# Designing a minibinder for biphenyl 2,3-dioxygenase

The target is bacterial biphenyl 2,3-dioxygenase.

Target sequence: MGFVKVGTVDQAPPGTAKVYEVEGKSIAVCNVGGKFYAIDDACTHDGGSLDQGELDGFEIECPRHAARFDVRSGEVTAPPADDPVTTFNVRVQGNDIELEV

Starting binder sequence: PSYDDLSEEELDRLVDDFMLRWFIRQRRRRYERQGLPPPADDPDDPDWAKNNPEYREFRRRMWDRLRDPILDYILQ

Here is the predicted structure of the unmutated complex.
């Protein structure tokens, strides 16, 4: 089991996305109503940083050209991106946010 | 060529065409992933977008967010 601690719940309030650097990957952790989801931080359209974008329900919007992705599945939900982003397993252990990379 | 000569209506049509073709491409991909035959979408049919409820809801929800960023992308 390869979960590693990346941060704490108090650093990631609901409605926010925060990027973590883990094993050479940039991973955006999104808090949607107290539930955590993790996706590759790079927009598949042009590499824009998704953690810098707006989290609107389960959709994260890339700040460059407004491509959107469902944080639960990684599927694209708005143009101009065509391809999904990778998702990662995330869990909360006490106050710790942990990612499986 | 200069895009300064295009009216706001002409610019909106560029964005609408881009959004529609993207939407149809994504529908085709979803059907393919489910093992279904491709849908009979026709981006050149002027009535397709008006008569597709899923596309109408997508456009209604997303137009204000997408119009300017998409226009900037397609005109760059």
């Amino acid at each position: 089991m390869g979960f590693v601690k990346v941060g704490t719940v108090d650093q990631a309030p609901p409605g926010t996305a925060k990027v973590y650097e883990v094993e050479g990957k940039s991973i955006a952790v999104c808090n949607v109503g107290g539930k955590f989801y993790a996706i590759d931080d790079a927009c598949t359209h042009d590499g824009g940083s998704l953690d810098q974008g707006e989290l609107d329900g389960f959709e994260i919007e890339c700040p460059r050209h407004a491509a959107r992705f469902d944080v639960r599945s990684g599927e694209v939900t708005a143009p101009p991106a065509d391809d999904p982003v990778t998702t990662f397993n995330v869990r909360v252990q006490g106050n710790d946010i942990e990612l499986e990379v | 060529p200069s895009y300064d000569d295009l009216s706001e209506e002409e610019l909106d049509r560029l964005v609408d065409d881009f959004m529609l073709r993207w939407f149809i491409r994504q529908r085709r991909r979803r059907y393919e992933r489910q093992g279904l035959p491709p849908p009979a979408d026709d981006p050149d049919d002027p009535d397709w977008a008006k008569n597709n409820p899923e596309y109408r809801e997508f456009r209604r929800r997303m137009w204000d967010r997408l119009r300017d960023p998409i226009l900037d992308y397609i005109l760059q």

All structures and changes in binding described here are computed predictions, with no measurements to confirm them.

## Candidate 1

What happens when the binder's Trp22 changes to Val and Gln26 to Met?

Prediction: The pair is expected to reduce affinity sharply, so the parent sequence stays. In the parent, these helix 1 residues grip a target loop: Trp22 lies against Val76 through Pro79 and hydrogen-bonds to the Ala81 backbone, while Gln26 hydrogen-bonds to Asp82. The candidate has no reliable binding pose, plausibly because Val is much smaller than Trp and neither new side chain donates hydrogen bonds.

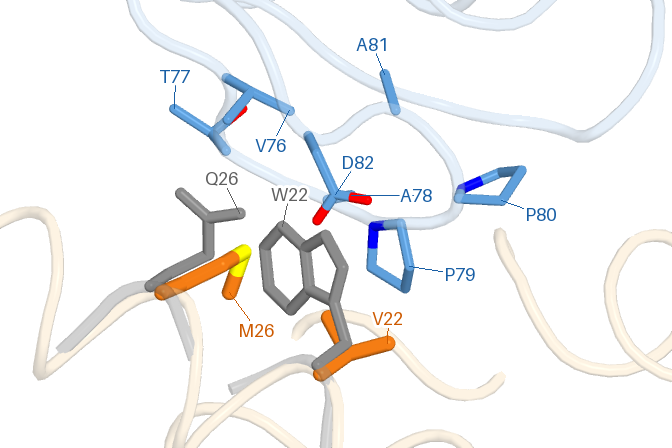
Trp22 to Val and Gln26 to Met, overlaid on the parent's pose by target Val76 through Asp82, with old side chains gray, new ones orange and target residues blue. These views use one predicted model apiece and draw its polar contacts as dashes; the text goes by what most predictions agree on, which may be fewer bonds.

## Candidate 2

How does the binder fare with Arg25 to Tyr, Arg61 to Tyr and Met62 to Gln?

Prediction: These mutations are expected to reduce affinity and are dropped. Tyr25 rests against target Asp82 without arginine's salt bridge, and Gln26 loses a hydrogen bond there. In helix 3, Tyr61 gives up the bridge to target Glu59, and Gln62 leaves target Arg68, only grazing Ala78. Removing positive charge from this acidic site may contribute.

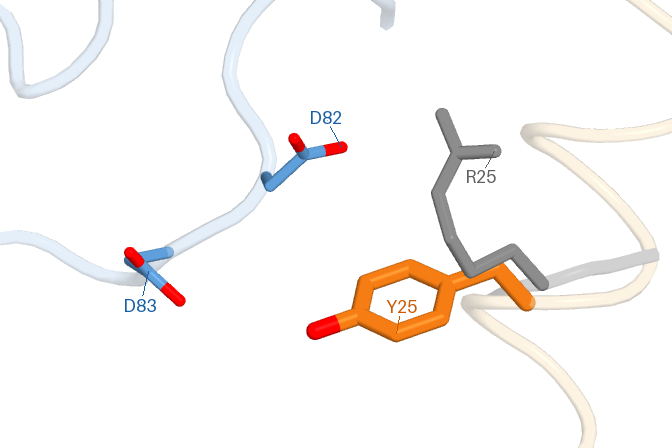
Arg25 to Tyr beside target Asp82 and Asp83.

## Candidate 3

What follows from Leu36 to Gln, Met62 to Leu and Tyr73 to Ser?

Prediction: The combination is expected to enhance affinity and becomes the parent sequence. Tyr73, in helix 3, lies against target His45, His65 and Pro80. The smaller Ser hydrogen-bonds to His45 and still touches His65, though both it and Ile70 lose Pro80. Leu62 meets target Arg68 as Met does, and loop position 36 stays off the interface. The new hydrogen bond may help, but no mutation can take sole credit.

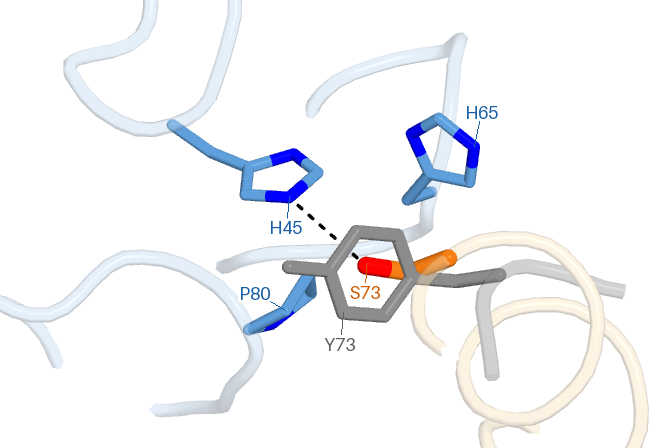
Tyr73 to Ser near target His45, His65 and Pro80.

## Candidate 4

Does Arg33 to Lys, in helix 1, make a difference?

Prediction: Affinity is expected to stay about the same, and the parent keeps Arg33. Lysine is also positive and preserves the salt bridge to target Glu75. Elsewhere, the binder's Arg61 loses its bridge to target Glu59 without a net penalty.

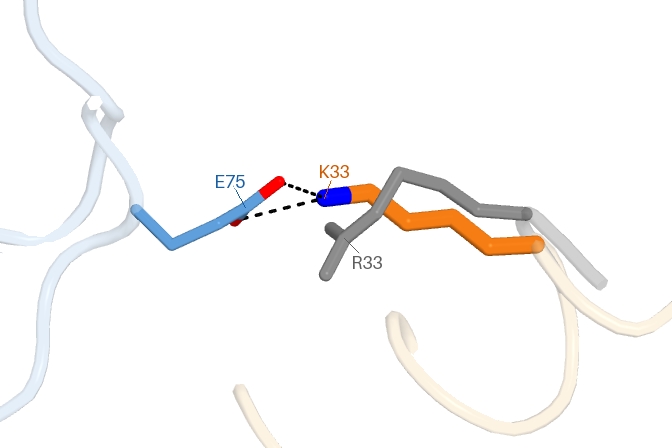
Arg33 to Lys beside target Glu75.

## Candidate 5

What is the effect of Pro69 to Gln in helix 3?

Prediction: This mutation is expected to reduce affinity, so Pro69 stays. Proline sits against target His65 and Ala66, whereas glutamine keeps only His65. The binder's Ser73 also shifts from target His65 toward Pro80. The compact, rigid ring probably fits this spot better than a flexible polar chain.

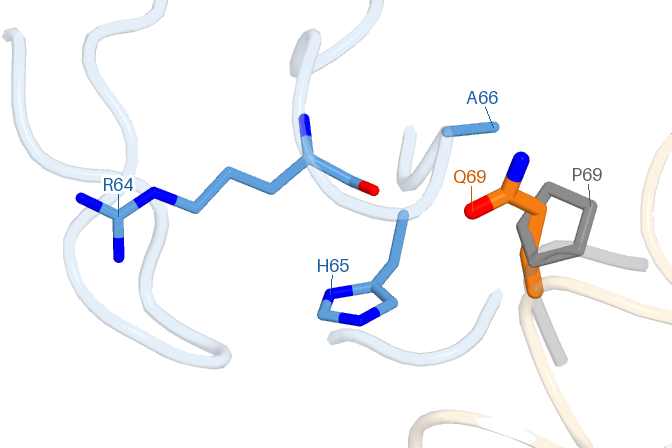
Pro69 to Gln near target Arg64, His65 and Ala66.

## Candidate 6

What do Arg33 to Glu, Asp42 to Ser and Ser73 to Tyr do together?

Prediction: Little change in affinity is expected, and the parent is retained. Glu33 replaces the salt bridge to target Glu75 with a like-charge encounter. Tyr73 trades the hydrogen bond to target His45 for packing on both histidines and Pro80, which Ile70 also reaches again. Loop position 42 makes no lasting contact. Either the effects offset one another, or neither lost bond matters much.

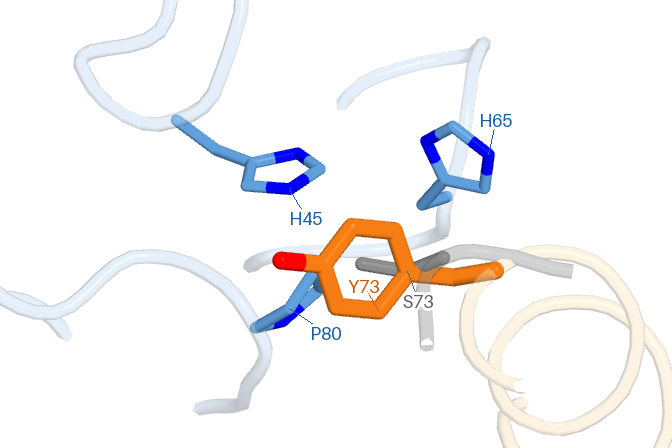
Ser73 to Tyr near target His45, His65 and Pro80.

## Candidate 7

How does helix 3 respond to Arg61 to Pro and Leu62 to Val?

Prediction: Expected affinity is essentially unchanged, so neither mutation is adopted. Both positions lose touch with the target, giving up the Glu59 salt bridge and the packing on Arg68. The binder's Arg65 loses target Glu54 but gains a hydrogen bond to the Ala66 backbone and packing on Arg68. This may compensate, as may removing Arg61's positive charge from beside target Arg68.

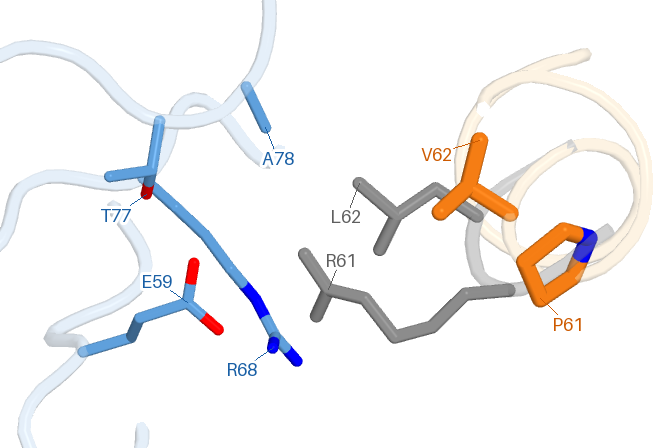
Arg61 to Pro and Leu62 to Val, with target Glu59, Arg68, Thr77 and Ala78.

## Candidate 8

What comes of Trp22 to Thr, Arg29 to Pro and Asp72 to Ile?

Prediction: The set is expected to reduce affinity greatly and is discarded. No dependable pose emerges. Thr is too small to cover the target loop as Trp22 does. Pro cannot reproduce Arg29's bonds to target Asp82 and Asp83, and may distort helix 1. In helix 3, Ile lacks the polar group through which Asp72 hydrogen-bonds to target His65. Any of these could contribute.

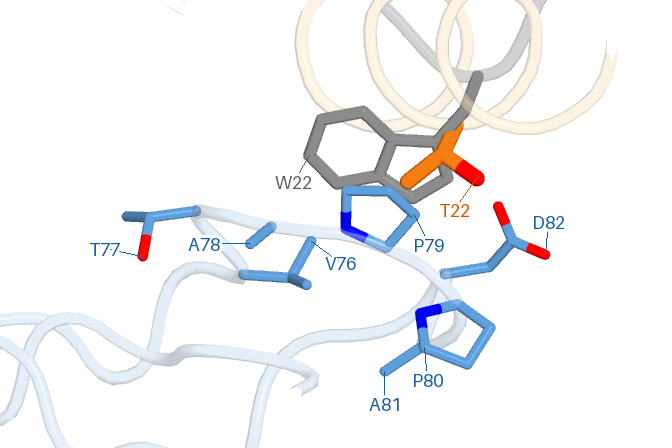
Trp22 to Thr, overlaid on the parent's pose by target Val76 through Asp82.

## Candidate 9

What does Gln26 to Phe do on its own?

Prediction: It is expected to reduce affinity, and Gln26 remains. Glutamine hydrogen-bonds to both the backbone and side chain of target Asp82, while phenylalanine merely brushes Val76. The binder's Arg29 also switches its salt bridge from target Asp83 to Asp82. This position appears to need hydrogen bonding more than nonpolar bulk.

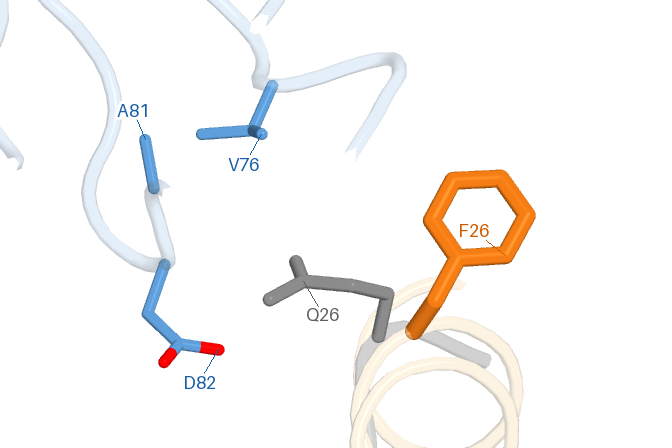
Gln26 to Phe near target Val76, Ala81 and Asp82.

## Candidate 10

Where do Arg61 to Met, Pro69 to Ala and Asp72 to Glu lead?

Prediction: Together they are expected to reduce affinity substantially, so the parent stands. Met61 loses target Glu59, Ala69 loses target Ala66, and the longer Glu72 touches target His65 without hydrogen-bonding to it. Since candidate 7 tolerates losing Arg61, the changes around target His65 and Ala66 are the likelier causes.

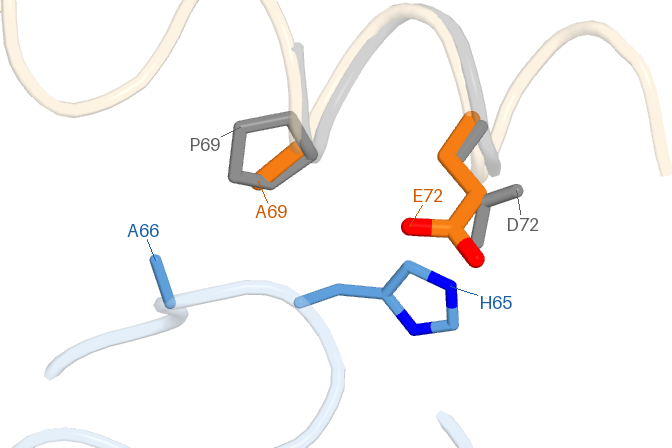
Pro69 to Ala and Asp72 to Glu beside target His65 and Ala66.

## Candidate 11

What about Arg61 to Lys, Leu66 to Ile and Ile70 to Ala?

Prediction: A large reduction in affinity is expected, and none is kept. Lys61 preserves the salt bridge to target Glu59. Further along helix 3, Ile66 keeps target Pro79 but loses Ala66, the short Ala70 no longer reaches Pro79, and Ser73 loses target His45 and His65. Thinner nonpolar packing probably loosens this part of the helix from the target.

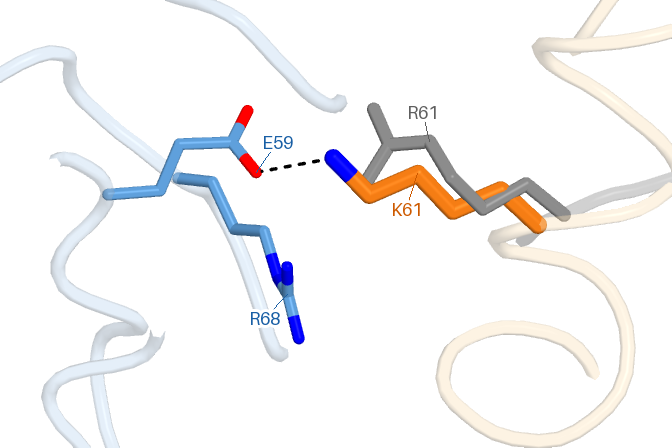
Arg61 to Lys near target Glu59 and Arg68.

## Candidate 12

How do Phe18 to Gly and Arg61 to Val affect binding?

Prediction: They are expected to reduce affinity steeply and are set aside. Phe18, in helix 1, covers target Pro79 and Pro80. Glycine has no side chain to do so and tends to destabilize helices. Val61 loses target Glu59, but that loss is tolerated in earlier candidates, making the missing ring the stronger suspect.

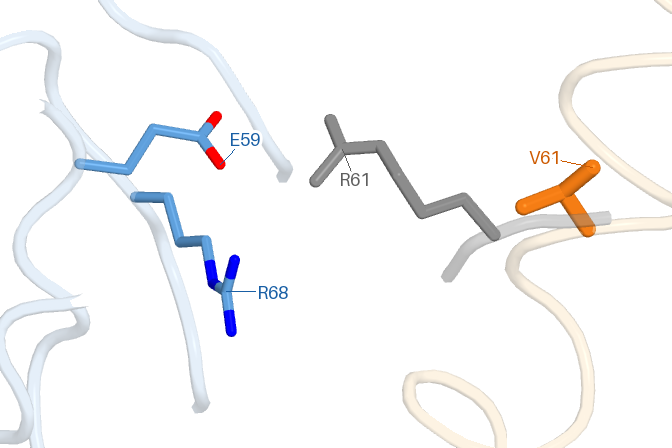
Arg61 to Val near target Glu59 and Arg68.

## Candidate 13

What results from Arg25 to Leu, Arg29 to Glu and Arg65 to Lys?

Prediction: This candidate is expected to reduce affinity severely, leaving the parent in place. Its pose is too uncertain to read. In the parent, Arg25 pairs with target Asp82, Arg29 with Asp83, and Arg65 with Glu54 and Glu61. Lys65 keeps its charge, but Leu25 is neutral and Glu29 is negative, so the target's aspartates probably meet repulsion in place of attraction.

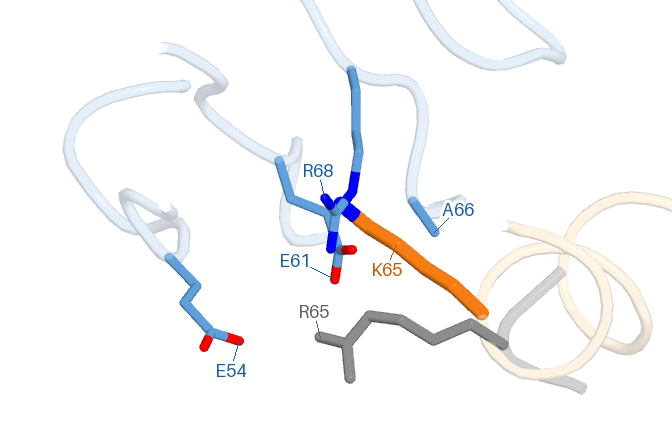
Arg65 to Lys, overlaid on the parent's pose, with target Glu54, Glu61, Ala66 and Arg68.

## Candidate 14

Does Ile70 to Leu alter binding?

Prediction: The swap is expected to enhance affinity, and Leu70 joins the parent sequence. Isoleucine touches target Pro79, while leucine reaches Pro80 as well. The two are the same size, but leucine branches farther from the backbone, which seems to fit the proline rings better. It also generally suits helices.

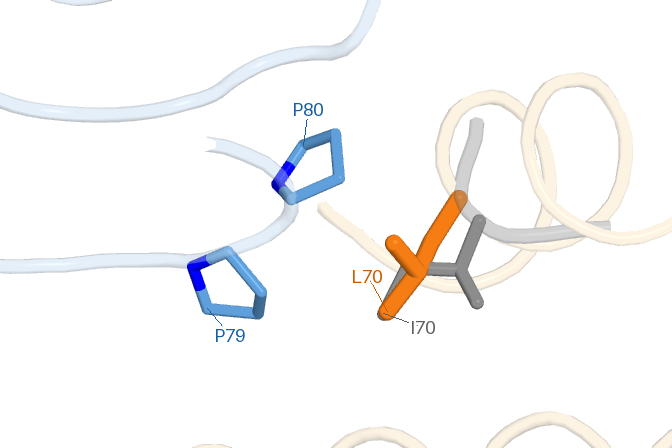
Ile70 to Leu beside target Pro79 and Pro80.

## Candidate 15

What happens with Glu9 to Ala in helix 1 and Trp63 to His in helix 3?

Prediction: The pair is expected to reduce affinity and is not carried forward. Neither position holds a lasting target contact before or after, so the interface offers no explanation. The large Trp63 might support the binder's own fold.

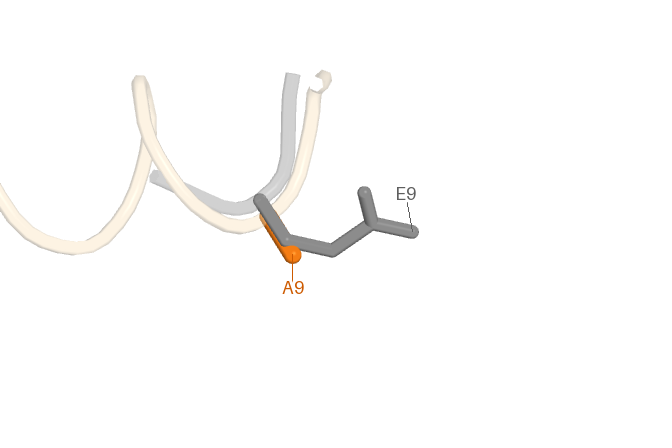
Glu9 to Ala, with no target residue near enough to show.

## Candidate 16

How does Asp16 to Leu, in helix 1, fare?

Prediction: Reduced affinity is expected, so Asp16 stays. Neither side chain engages the target, and contacts do not account for the result. Replacing a charged group with a nonpolar one may affect the binder itself.

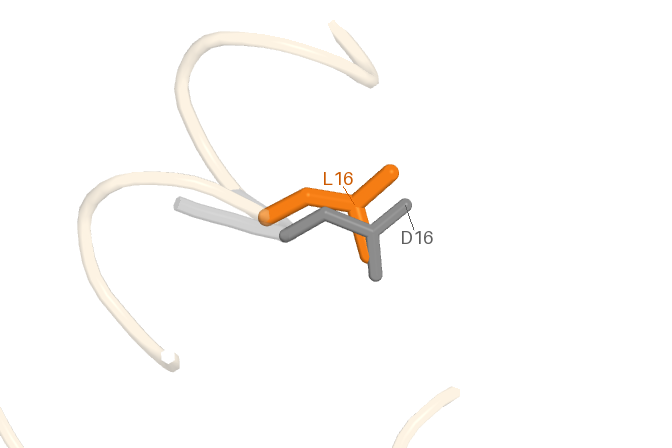
Asp16 to Leu, with no target residue close enough to appear.

## Candidate 17

What do Leu20 to Ile and Phe58 to Trp bring?

Prediction: These mutations are expected to enhance affinity, and both are kept. Phe58, in helix 3, touches target Pro79. The larger Trp also covers Ala78 and hydrogen-bonds to the Thr77 backbone, something phenylalanine's ring cannot do. Position 20, in helix 1, stays off the interface. Trp58 is the likelier source of the gain, though it is not tested alone.

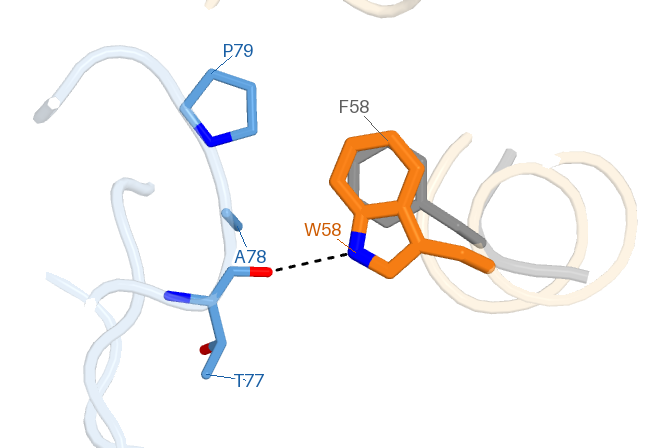
Phe58 to Trp beside target Thr77, Ala78 and Pro79.

## The resulting design

Candidate 17 is the best overall, with a confidently modelled interface and much higher predicted affinity than the starting binder. It carries Leu20 to Ile, Leu36 to Gln, Phe58 to Trp, Met62 to Leu, Ile70 to Leu and Tyr73 to Ser.

Final binder sequence: PSYDDLSEEELDRLVDDFMIRWFIRQRRRRYERQGQPPPADDPDDPDWAKNNPEYREWRRRLWDRLRDPLLDSILQ

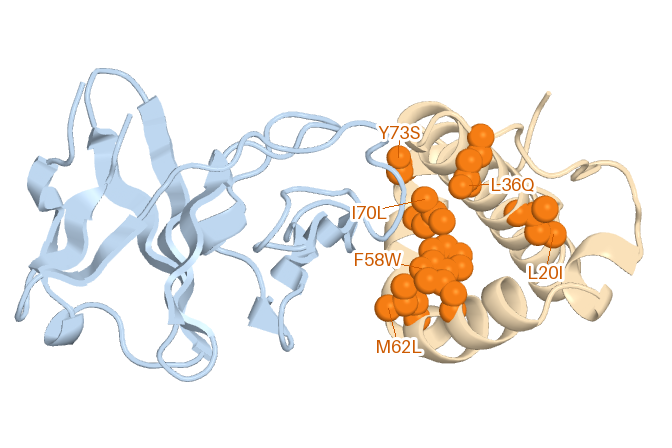
The final complex, with the target pale blue, the binder pale orange and side chains that differ from the start as orange spheres.

## What this target wants from a binder

The predictions favor aromatic and nonpolar side chains around the target's Val76 to Pro80 loop. The binder's Phe18, Trp22, Trp58, Leu66 and Leu70 supply this cover, and the tryptophans add hydrogen bonds to the target backbone. Only Leu70 shows its benefit in isolation.

At target Asp82 and Asp83, they favor positive charge and hydrogen-bond donors, provided by the binder's Arg25, Gln26 and Arg29. The binder's Arg65 pairs with target Glu54 and Glu61. Near target His65, they favor a compact Pro69 and a short polar Asp72. Binder positions 33, 61, 62 and 73 appear more tolerant.

The predictions argue against shrinking the side chains that cover the loop, removing or reversing positive charge beside the aspartates, and making position 26 nonpolar. Residues away from the interface also deserve care, since changing the binder's Asp16 alone is expected to reduce affinity.